Sequence edits in an antibody Fv against a Bacillota zinc finger protein

The target was the acetyl-CoA carboxylase zinc finger domain-containing protein from Bacillota.

Target sequence: MKEKQLSLFKLLKFNKNPDKEIPENIHLEKNQLWCPYCSNIVVFVRDKRLGVKKCPICSITINDYWVKKVNHLV

Starting Fv, numbered sequentially along each chain: VH: QVQLVQSGAEVKKPGASVKVSCKASGYNFLTSFMEWVRQAPRQGLEWMGEIFPIYDVQRLNQKFKDRVTMTRDTSTSTVYMELSSLRSEDTAVYYCARGDGELGMGYWGQGTLVTVSS VL: DIVMTQTPLSLSVTPGQPASISCRSSQSLLNRMGVTPLYWYLHKPGQPPQLLIYEVSNRFSGVPDRFSGSGSGTDFTLKISRVEAEDVGVYYCMQARQVPDTFGGGTKVEIK

A model of the two together, with the target as the first chain:
């Protein structure tokens, strides 16, 4: 099985309203953030295409309002 | 020090498949893209695709369509690139490279020569 | 795909003289974050490619300051202020603005 990227029929998770809070049972390590569009713990990384940190799964950047809000960045 | 060590040269017949490995050390393998670039004889460089190992997120050059499969083994910090339905024009040196944020491909493997001959 | 066009195809340079390589893209490489993902690589025979310049004008670690990059939008230049023997090889520009990443056709630099 090969997933080149998330399938279109699974994109509903990325198109939903963003999470507004991190679930209480979630513990983030020091280089982790909550991606409110993937509803998952991810490591935001820079890449050559955008030059800013982003979720490597859905490509939302660290400058996104909900990414900042749920992770208390600002 | 960053080091990428690739598997050895291969000779294949048309229609076969080849699987090239790239073992990484000296950096966080899971959270850096691994890139694949090839160069056919007397040709320029050609980007084949990339994989983000921790989540298995991949981007592939559509030129290769379904012929390229990338996998990884997180326990050995190794990425594999498999090219199927080989043709003579797939004869090339295949390189892996570490994707290092905005730096792009700063560190490269030594290259793997794949020869496809009838 | 974004097409990258390099000129000239080859250069023969007297040691100590400057060299200039042009790279043009078929569309603007400036992204919505204000970043231009344009790269320069040197490929010497018998070695893997090596990164020289990232994001138009930034030298990679260990790259001598005789190498400089400039440009914007669709028009980019790599300059070598004083060519040395170890600079021989094929130079490639590359864009990472959109998938697939694409390289220019290469510029062979040699000493005469």
């Amino acid at each position: 099985m090969k997933e080149k990227q998330l399938s279109l029929f699974k994109l509903l998770k990325f198109n939903k309203n963003p999470d507004k809070e991190i679930p209480e049972n979630i513990h983030l390590e020091k280089n982790q953030l909550w991606c409110p569009y993937c509803s998952n713990i991810v490591v935001f990384v820079r890449d050559k295409r955008l030059g800013v940190k982003k979720c490597p799964i859905c490509s939302i950047t660290i400058n996104d309002y909900w990414v900042k809000k749920v992770n208390h960045l600002v | 020090q960053v080091q990428l060590v690739q598997s050895g040269a291969e000779v294949k017949k048309p229609g076969a498949s080849v699987k090239v490995s790239c073992k990484a050390s000296g950096y966080n393998f899971l959270t850096s893209f691994m890139e694949w670039v090839r160069q056919a004889p007397r040709q320029g460089l050609e980007w084949m695709g990339e994989i983000f190992p921790i989540y298995d997120v991949q981007r592939l050059n559509q030129k290769f369509k379904d012929r390229v499969t990338m996998t990884r083994d997180t326990s050995t910090s190794t990425v594999y690139m498999e090219l199927s339905s080989l043709r003579s024009e797939d004869t090339a040196v295949y390189y892996c490279a570490r994707g290092d944020g905005e730096l792009g491909m700063g560190y490269w493997g030594q290259g793997t020569l794949v020869t496809v001959s009838s | 795909d974004i097409v990258m066009t390099q000129t000239p195809l080859s250069l023969s340079v007297t040691p100590g003289q400057p060299a200039s390589i042009s790279c043009r893209s078929s569309q603007s490489l400036l992204n919505r974050m204000g970043v231009t993902p344009l790269y320069w690589y040197l490929h010497k025979p018998g070695q893997p490619p090596q990164l020289l310049i990232y994001e138009v004008s930034n030298r990679f670690s260990g790259v001598p300051d005789r190498f400089s990059g400039s440009g914007s939008g669709t028009d980019f230049t790599l300059k070598i202020s004083r060519v040395e023997a170890e600079d021989v090889g094929v130079y490639y520009c590359m864009q990472a603005r959109q998938v697939p990443d694409t390289f220019g056709g290469g510029t062979k630099v040699e000493i005469k």

All structures and effects on binding were computed, and none was tested by experiment.

Mutant 1. The variant carrying heavy-chain Tyr55→Gly with light-chain Val35→Ile and Val99→Ile behaved in the model as a severely compromised binder relative to the starting Fv, which remained the working design. Heavy-chain Tyr55, in CDR-H2, had lain against target Val42, Pro56 and Ile57 and hydrogen-bonded to the backbone of target Val43. Light-chain Val35 had contacted target Leu50 and Gly51, and light-chain Val99 target Arg49. The mutant could not be placed reliably on the target. Removal of the entire tyrosine side chain seemed a likelier cause than the two conservative edits, although their effects were not separated.

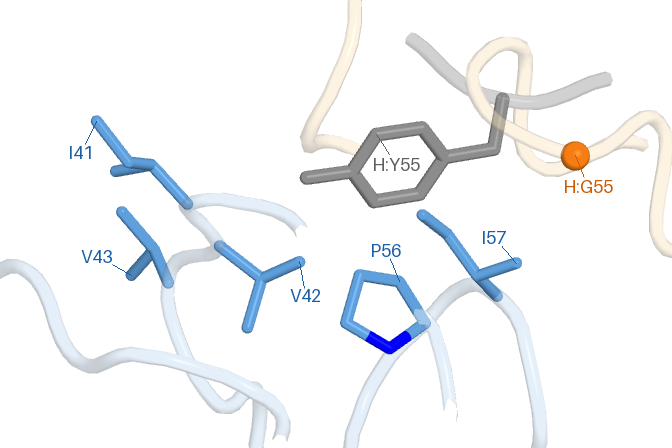
Heavy-chain Tyr55→Gly near target Val42, Val43, Pro56 and Ile57, with the old side chain in gray, the new residue in orange and the target's residues in blue. Dashes in these pictures mark polar contacts in a single prediction; the description keeps to bonds found in a majority of the models.

Mutant 2. For binding to the target, heavy-chain Phe52→Leu and Tyr55→Asn with light-chain Ala96→Asp were predicted to be strongly unfavorable. Heavy-chain Phe52 had covered target Val45 and Pro56, adjoining the surface held by Tyr55, while light-chain Ala96 had rested against target Lys48. No dependable complex emerged. Losing both CDR-H2 rings probably left the hydrophobic patch poorly covered, and the aspartate may have crowded the acidic binder residues already surrounding that lysine.

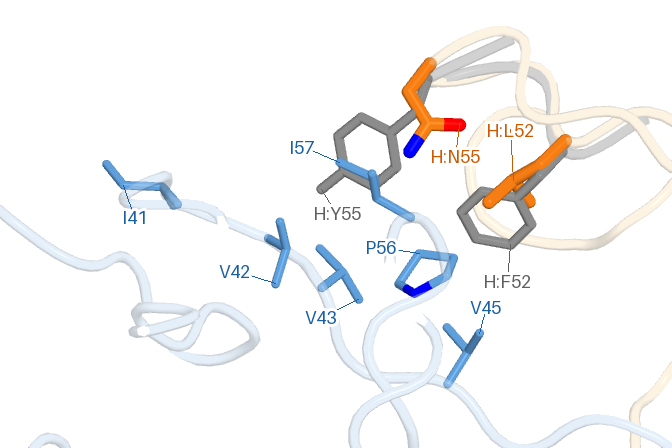
Heavy-chain Tyr55→Asn and Phe52→Leu, superimposed on the earlier pose, with target Val42, Val43, Val45, Pro56 and Ile57.

Mutant 3. When edited by heavy-chain Phe33→Tyr and light-chain Val99→Ile, the Fv was predicted to bind more strongly, and it became the working design. In CDR-H1, the phenylalanine had only grazed target Asp47, whereas the tyrosine packed against it. In CDR-L3, isoleucine preserved the valine's contact with target Arg49. A ring ending in a hydroxyl plausibly suited the polar aspartate better, but either small enlargement could have supplied the gain.

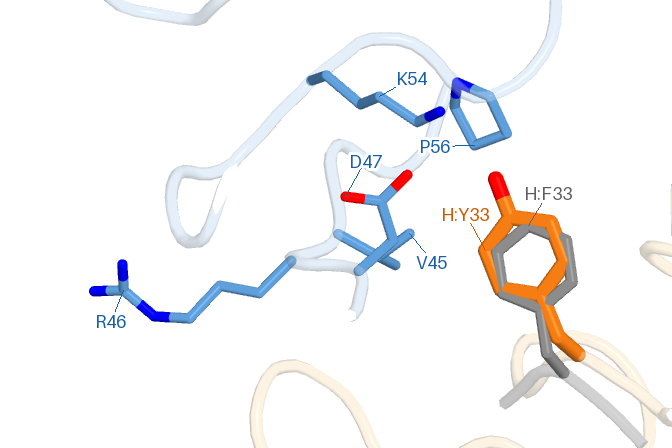
Heavy-chain Phe33→Tyr with target Val45, Arg46, Asp47, Lys54 and Pro56.

Mutant 4. When we introduced heavy-chain Tyr55→Phe and light-chain Asn31→Tyr, we saw much looser predicted binding. The first edit removed the hydroxyl that could bond to the backbone of target Val43. The second put a bulky ring in place of a CDR-L1 amide that had bonded to the backbone of target Arg49 and Leu50. Polar anchors may thus have failed on both chains, though the modelled complex was too uncertain to confirm this.

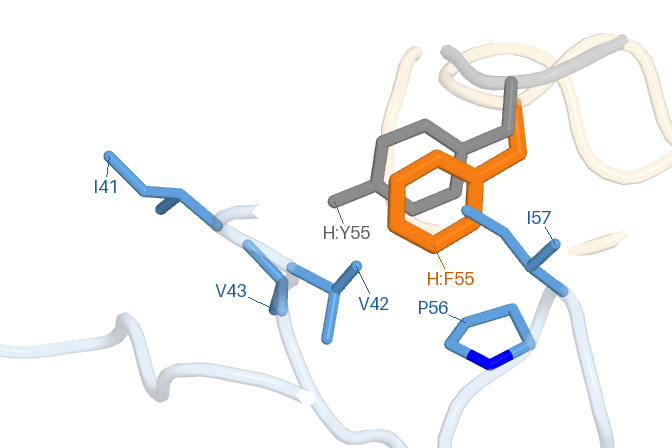
Heavy-chain Tyr55→Phe, overlaid on the earlier pose, beside target Val42, Val43, Pro56 and Ile57.

Mutant 5. The binder with heavy-chain Glu50→Met and Glu102→Arg and light-chain Ala96→Tyr was a far weaker predicted hit than the working design. Heavy-chain Glu50 had formed salt bridges with target Lys48 and Arg49, heavy-chain Glu102 had skirted target Arg46 to Lys48, and light-chain Ala96 had sat against the lysine. No credible binding geometry was found. Removing two negative charges and adding a positive one probably suited this basic stretch poorly, and the tyrosine may have lacked room.

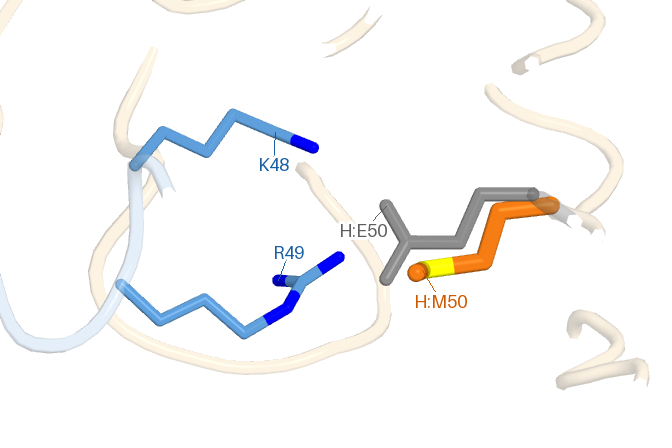
Heavy-chain Glu50→Met, placed on the earlier pose, with target Lys48 and Arg49.

Mutant 6. The variant with heavy-chain Gly104→Trp and light-chain Tyr39→Gln behaved as a compromised binder in the model. The CDR-H3 tryptophan packed against target Asp47 and Lys48, where glycine had scarcely reached the lysine. The glutamine, however, kept neither the tyrosine's packing against target Lys48 nor its hydrogen bond to that backbone. The Fv shifted, gaining a salt bridge from light-chain Glu55 to target Arg46 but losing the contacts of heavy-chain Tyr33, Val57 and Gly101 with target Asp47, Ile57 and Lys48, respectively. The new contacts apparently did not repay these losses.

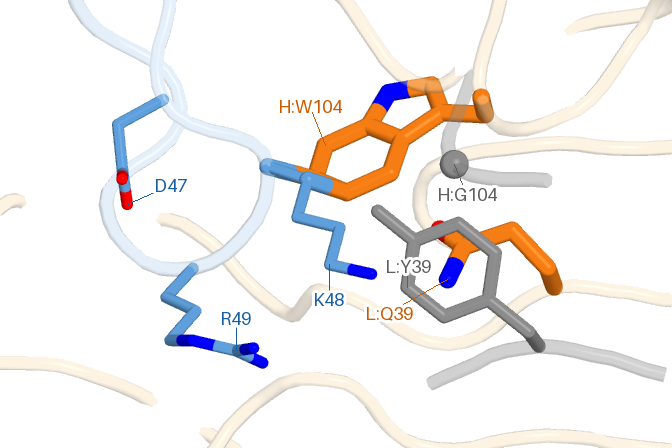
Heavy-chain Gly104→Trp and light-chain Tyr39→Gln around target Asp47, Lys48 and Arg49.

Mutant 7. Heavy-chain Gly99→Asp and Gly104→Ala with light-chain Met33→Asn were computed to be strongly favorable for binding, and all three entered the working design. Heavy-chain Asp99, in CDR-H3, packed against target Lys48 and formed a salt bridge with it, where glycine had made no stable contact. Heavy-chain Ala104 still only brushed that lysine. Light-chain Asn33 exchanged the methionine's packing against target Val52 for a hydrogen bond to the backbone of target Leu50. As the Fv repositioned, target Arg46 gained a backbone hydrogen bond with heavy-chain Gly101 and a salt bridge with light-chain Glu55. Heavy-chain Tyr33 lost its packing against target Asp47, light-chain Val35 left target Leu50, and light-chain Tyr39 lost its hydrogen bond. Better pairing of charged and polar groups probably outweighed these costs, although no single edit could be credited.

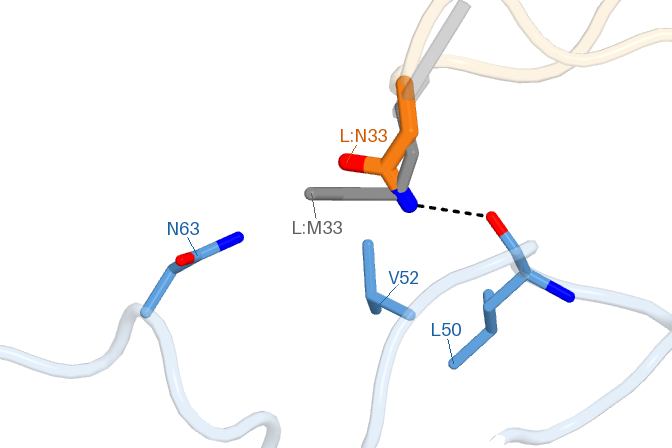
Light-chain Met33→Asn with target Leu50, Val52 and Asn63.

Mutant 8. Edited by heavy-chain Glu50→Tyr and light-chain Glu55→Ser, the binder was expected to hold the target less strongly than the new working design. The glutamates had formed salt bridges with target Arg49 and Arg46, respectively. Tyrosine made only glancing contact with the former, and the CDR-L2 serine made no lasting contact. Heavy-chain Arg59 also lost a salt bridge to target Asp47, while moving away from the like charges of target Arg49 and Lys54. Neither that relief nor new packing of heavy-chain Tyr33 against target Val45 appeared to replace the ion pairs.

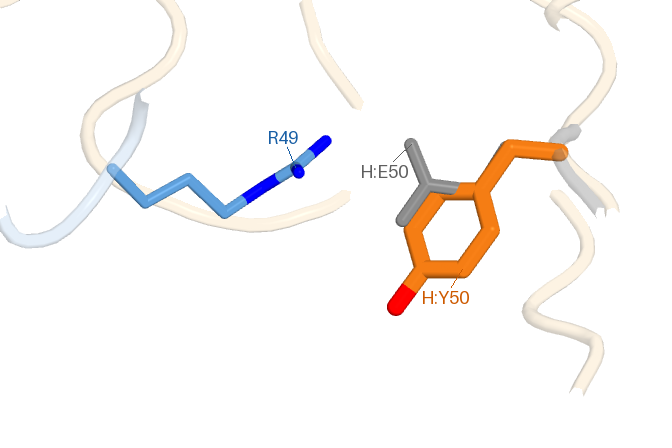
Heavy-chain Glu50→Tyr beside target Arg49, with the earlier binder overlaid on the new pose.

Mutant 9. On introducing heavy-chain Phe52→Ile and Asp100→Tyr, we saw looser binding in the model. Isoleucine hardly reached target Val45 and Pro56, which the phenyl ring had covered. The aspartate had been at the edge of contact with target Arg46, and the tyrosine found no consistent partner. Several peripheral contacts rearranged, and heavy-chain Asp99 ceased to pack against target Lys48. The result suggested that heavy-chain position 52 needed the reach of a ring as well as hydrophobicity, though the lost negative charge may also have mattered.

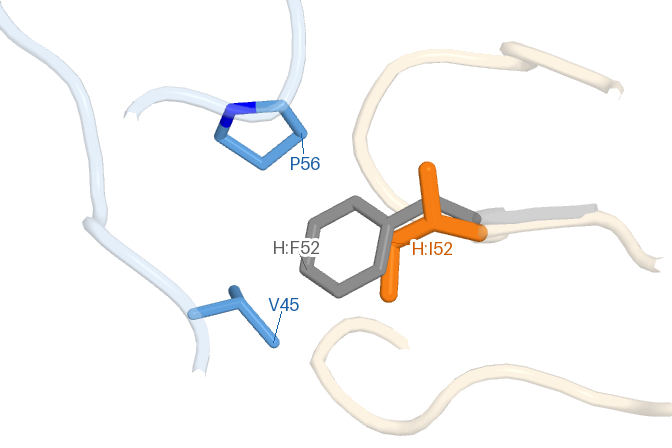
Heavy-chain Phe52→Ile near target Val45 and Pro56, with the earlier binder superimposed on the new pose.

Mutant 10. The binder with heavy-chain Val57→Ile and light-chain Asn31→Arg was, by prediction, a much weaker hit than the working design. The CDR-H2 valine had packed against target Ile57, but its larger replacement only skimmed target Pro56 and Ile57. Light-chain Arg31 lay against target Arg49 and Leu50 and kept the backbone hydrogen bond to the first, but lost that to the second. These modest changes did not fully explain so large a drop. An added positive charge beside target Arg49 may have contributed.

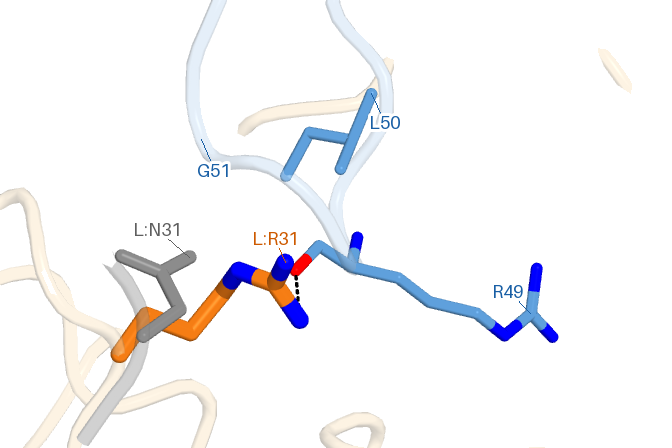
Light-chain Asn31→Arg with target Arg49, Leu50 and Gly51.

Mutant 11. The variant combining heavy-chain Glu50→Gly and light-chain Tyr39→Ser behaved computationally as a badly compromised binder. The glutamate had paired with target Arg49, whereas the tyrosine by now made only marginal contact with target Lys48. The model gave no trustworthy arrangement of the complex. Loss of the salt bridge was a plausible cause, as in mutant 8, perhaps compounded by cavities left by two much smaller residues.

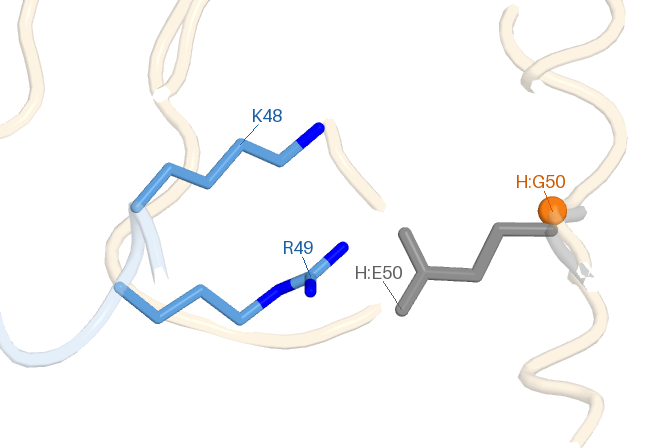
Heavy-chain Glu50→Gly, superimposed on the earlier pose, near target Lys48 and Arg49.

Mutant 12. Against this target, heavy-chain Tyr55→Val with light-chain Glu55→Asp was predicted to be highly unfavorable. No reliable complex was obtained, so the explanation rested on the earlier contacts. Valine lacked the hydroxyl that bonded to target Val43 and was probably too short to span target Val42, Pro56 and Ile57. Aspartate kept the charge that had attracted target Arg46, but with less reach.

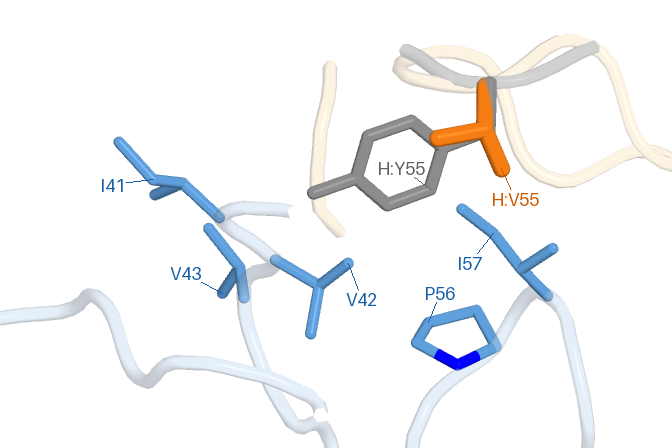
Heavy-chain Tyr55→Val, placed on the earlier pose, with target Val42, Val43, Pro56 and Ile57.

Mutant 13. When edited by heavy-chain Thr31→Ile and light-chain Val35→Tyr, the Fv was expected to bind about as strongly as before, and the working design was retained. Isoleucine contacted target Val43 as threonine had. Tyrosine extended the light-chain contact from target Gly51 to Leu50. Meanwhile, the salt bridges from heavy-chain Arg59 to target Asp47 and from light-chain Glu55 to target Arg46 disappeared, so gains and losses may have cancelled.

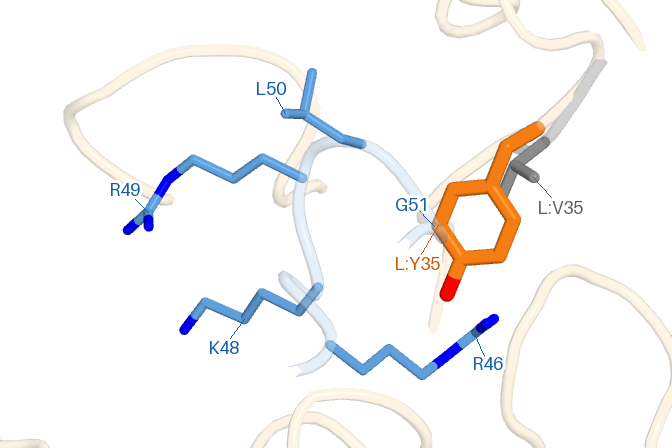
Light-chain Val35→Tyr with target Arg46, Lys48, Arg49, Leu50 and Gly51.

Mutant 14. When we introduced heavy-chain Gln58→Thr and Ala104→Gly, the computed binding was looser. Neither residue at heavy-chain position 58 engaged the target steadily, and both alanine and glycine only grazed target Lys48. Elsewhere, heavy-chain Thr31 lost its packing against target Val43. Contacts at the edited positions did not explain the decline.

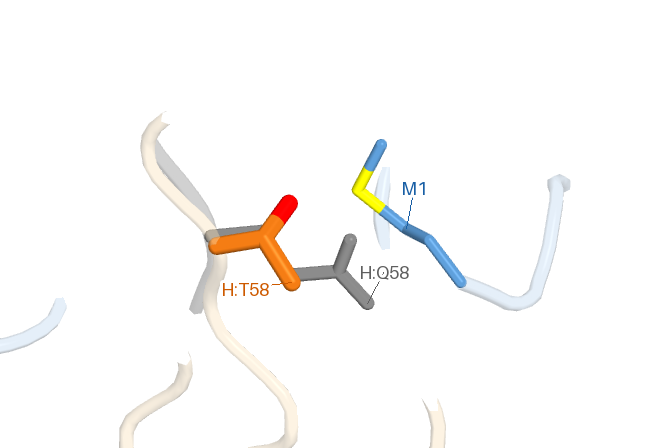
Heavy-chain Gln58→Thr and target Met1, with the earlier binder overlaid on the new pose.

Mutant 15. The binder with heavy-chain Phe52→Val and Tyr55→Phe was modelled as a far weaker hit than the working design. Valine lost target Val45 and retained only a slight contact with target Pro56. Phenylalanine still covered target Val42, Pro56 and Ile57, but could not hydrogen-bond to target Val43. Heavy-chain Tyr33 and Ile54 picked up contacts with target Val45 and Val43, respectively, without rescuing the design. Together with mutant 4, this suggested a role for the tyrosine hydroxyl, although neither mutant isolated it.

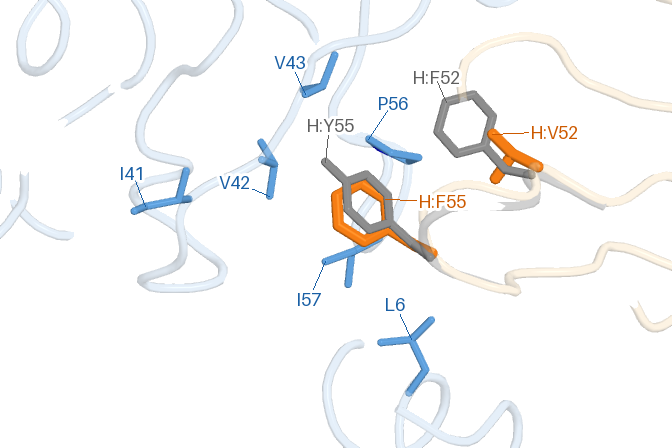
Heavy-chain Tyr55→Phe and Phe52→Val near target Val42, Val43, Pro56 and Ile57, with the earlier binder placed on the new pose.

Mutant 16. The variant with heavy-chain Thr31→Leu and Val57→Trp behaved in the prediction as a greatly compromised binder. Leucine maintained the contact with target Val43. Tryptophan gave up the valine's contact with target Ile57, instead lying against target Ser7 and Pro56 and hydrogen-bonding to the proline's backbone. The Fv also shifted, possibly to accommodate the indole at a cost to the wider fit. The new contacts alone did not account for the loss.

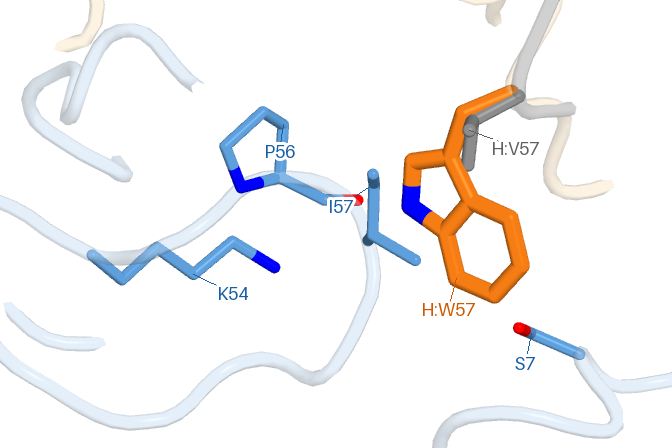
Heavy-chain Val57→Trp near target Ser7, Lys54, Pro56 and Ile57, with the earlier binder superimposed on the new pose.

Mutant 17. Heavy-chain Ile54→Leu with Ala104→Gly was predicted to be favorable for binding, and both edits were carried forward. The CDR-H2 isoleucine had made no persistent contact, whereas leucine packed against target Val43 as heavy-chain Thr31 left it. Glycine, like alanine, only brushed target Lys48. Because mutant 14 shared both the return to glycine and the lost threonine contact yet fared worse, leucine was the likelier source of the gain. Its branch point, farther from the backbone, may have fitted the target valine better.

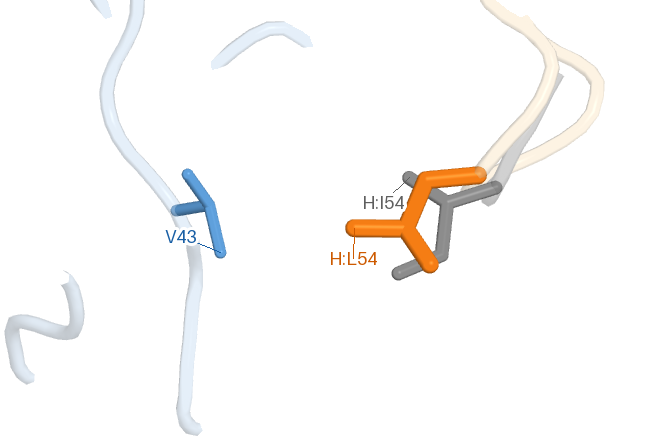
Heavy-chain Ile54→Leu beside target Val43, with the earlier binder overlaid on the new pose.

Mutant 17 was the best design overall, with a confidently modelled interface and far better predicted binding than the starting Fv. It carried heavy-chain Phe33→Tyr, Ile54→Leu and Gly99→Asp, and light-chain Met33→Asn and Val99→Ile.

Final sequence: VH: QVQLVQSGAEVKKPGASVKVSCKASGYNFLTSYMEWVRQAPRQGLEWMGEIFPLYDVQRLNQKFKDRVTMTRDTSTSTVYMELSSLRSEDTAVYYCARDDGELGMGYWGQGTLVTVSS VL: DIVMTQTPLSLSVTPGQPASISCRSSQSLLNRNGVTPLYWYLHKPGQPPQLLIYEVSNRFSGVPDRFSGSGSGTDFTLKISRVEAEDVGVYYCMQARQIPDTFGGGTKVEIK

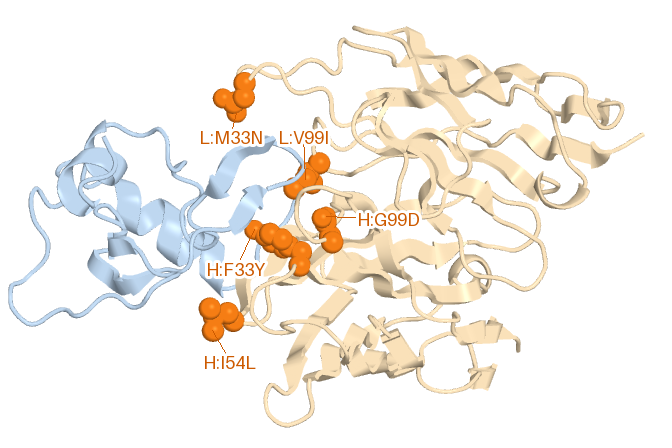
The whole final complex, with the target in pale blue, the binder in pale orange and side chains that differ from the start as orange spheres.

The predictions favored a binder that matched two surfaces. The target's basic stretch called for carboxylates: heavy-chain Glu35 and Asp99 at target Lys48, heavy-chain Glu50 at target Arg49, light-chain Asp101 at both, and light-chain Glu55 at target Arg46. Heavy-chain Gly101 and the small amides of light-chain Asn31 and Asn33 added hydrogen bonds to the nearby target backbone, while light-chain Ala96 and Ile99 supplied aliphatic packing. The hydrophobic patch of target Val42, Val43, Val45, Pro56 and Ile57 was best served by CDR-H2, with rings at heavy-chain Phe52 and Tyr55, the latter keeping its hydroxyl, and moderate aliphatic side chains at heavy-chain Leu54 and Val57. Although edits were always assessed in combination, the predictions argued against shrinking those rings, removing the paired acids, adding positive charge near the basic stretch, or enlarging heavy-chain Val57 or light-chain Asn31.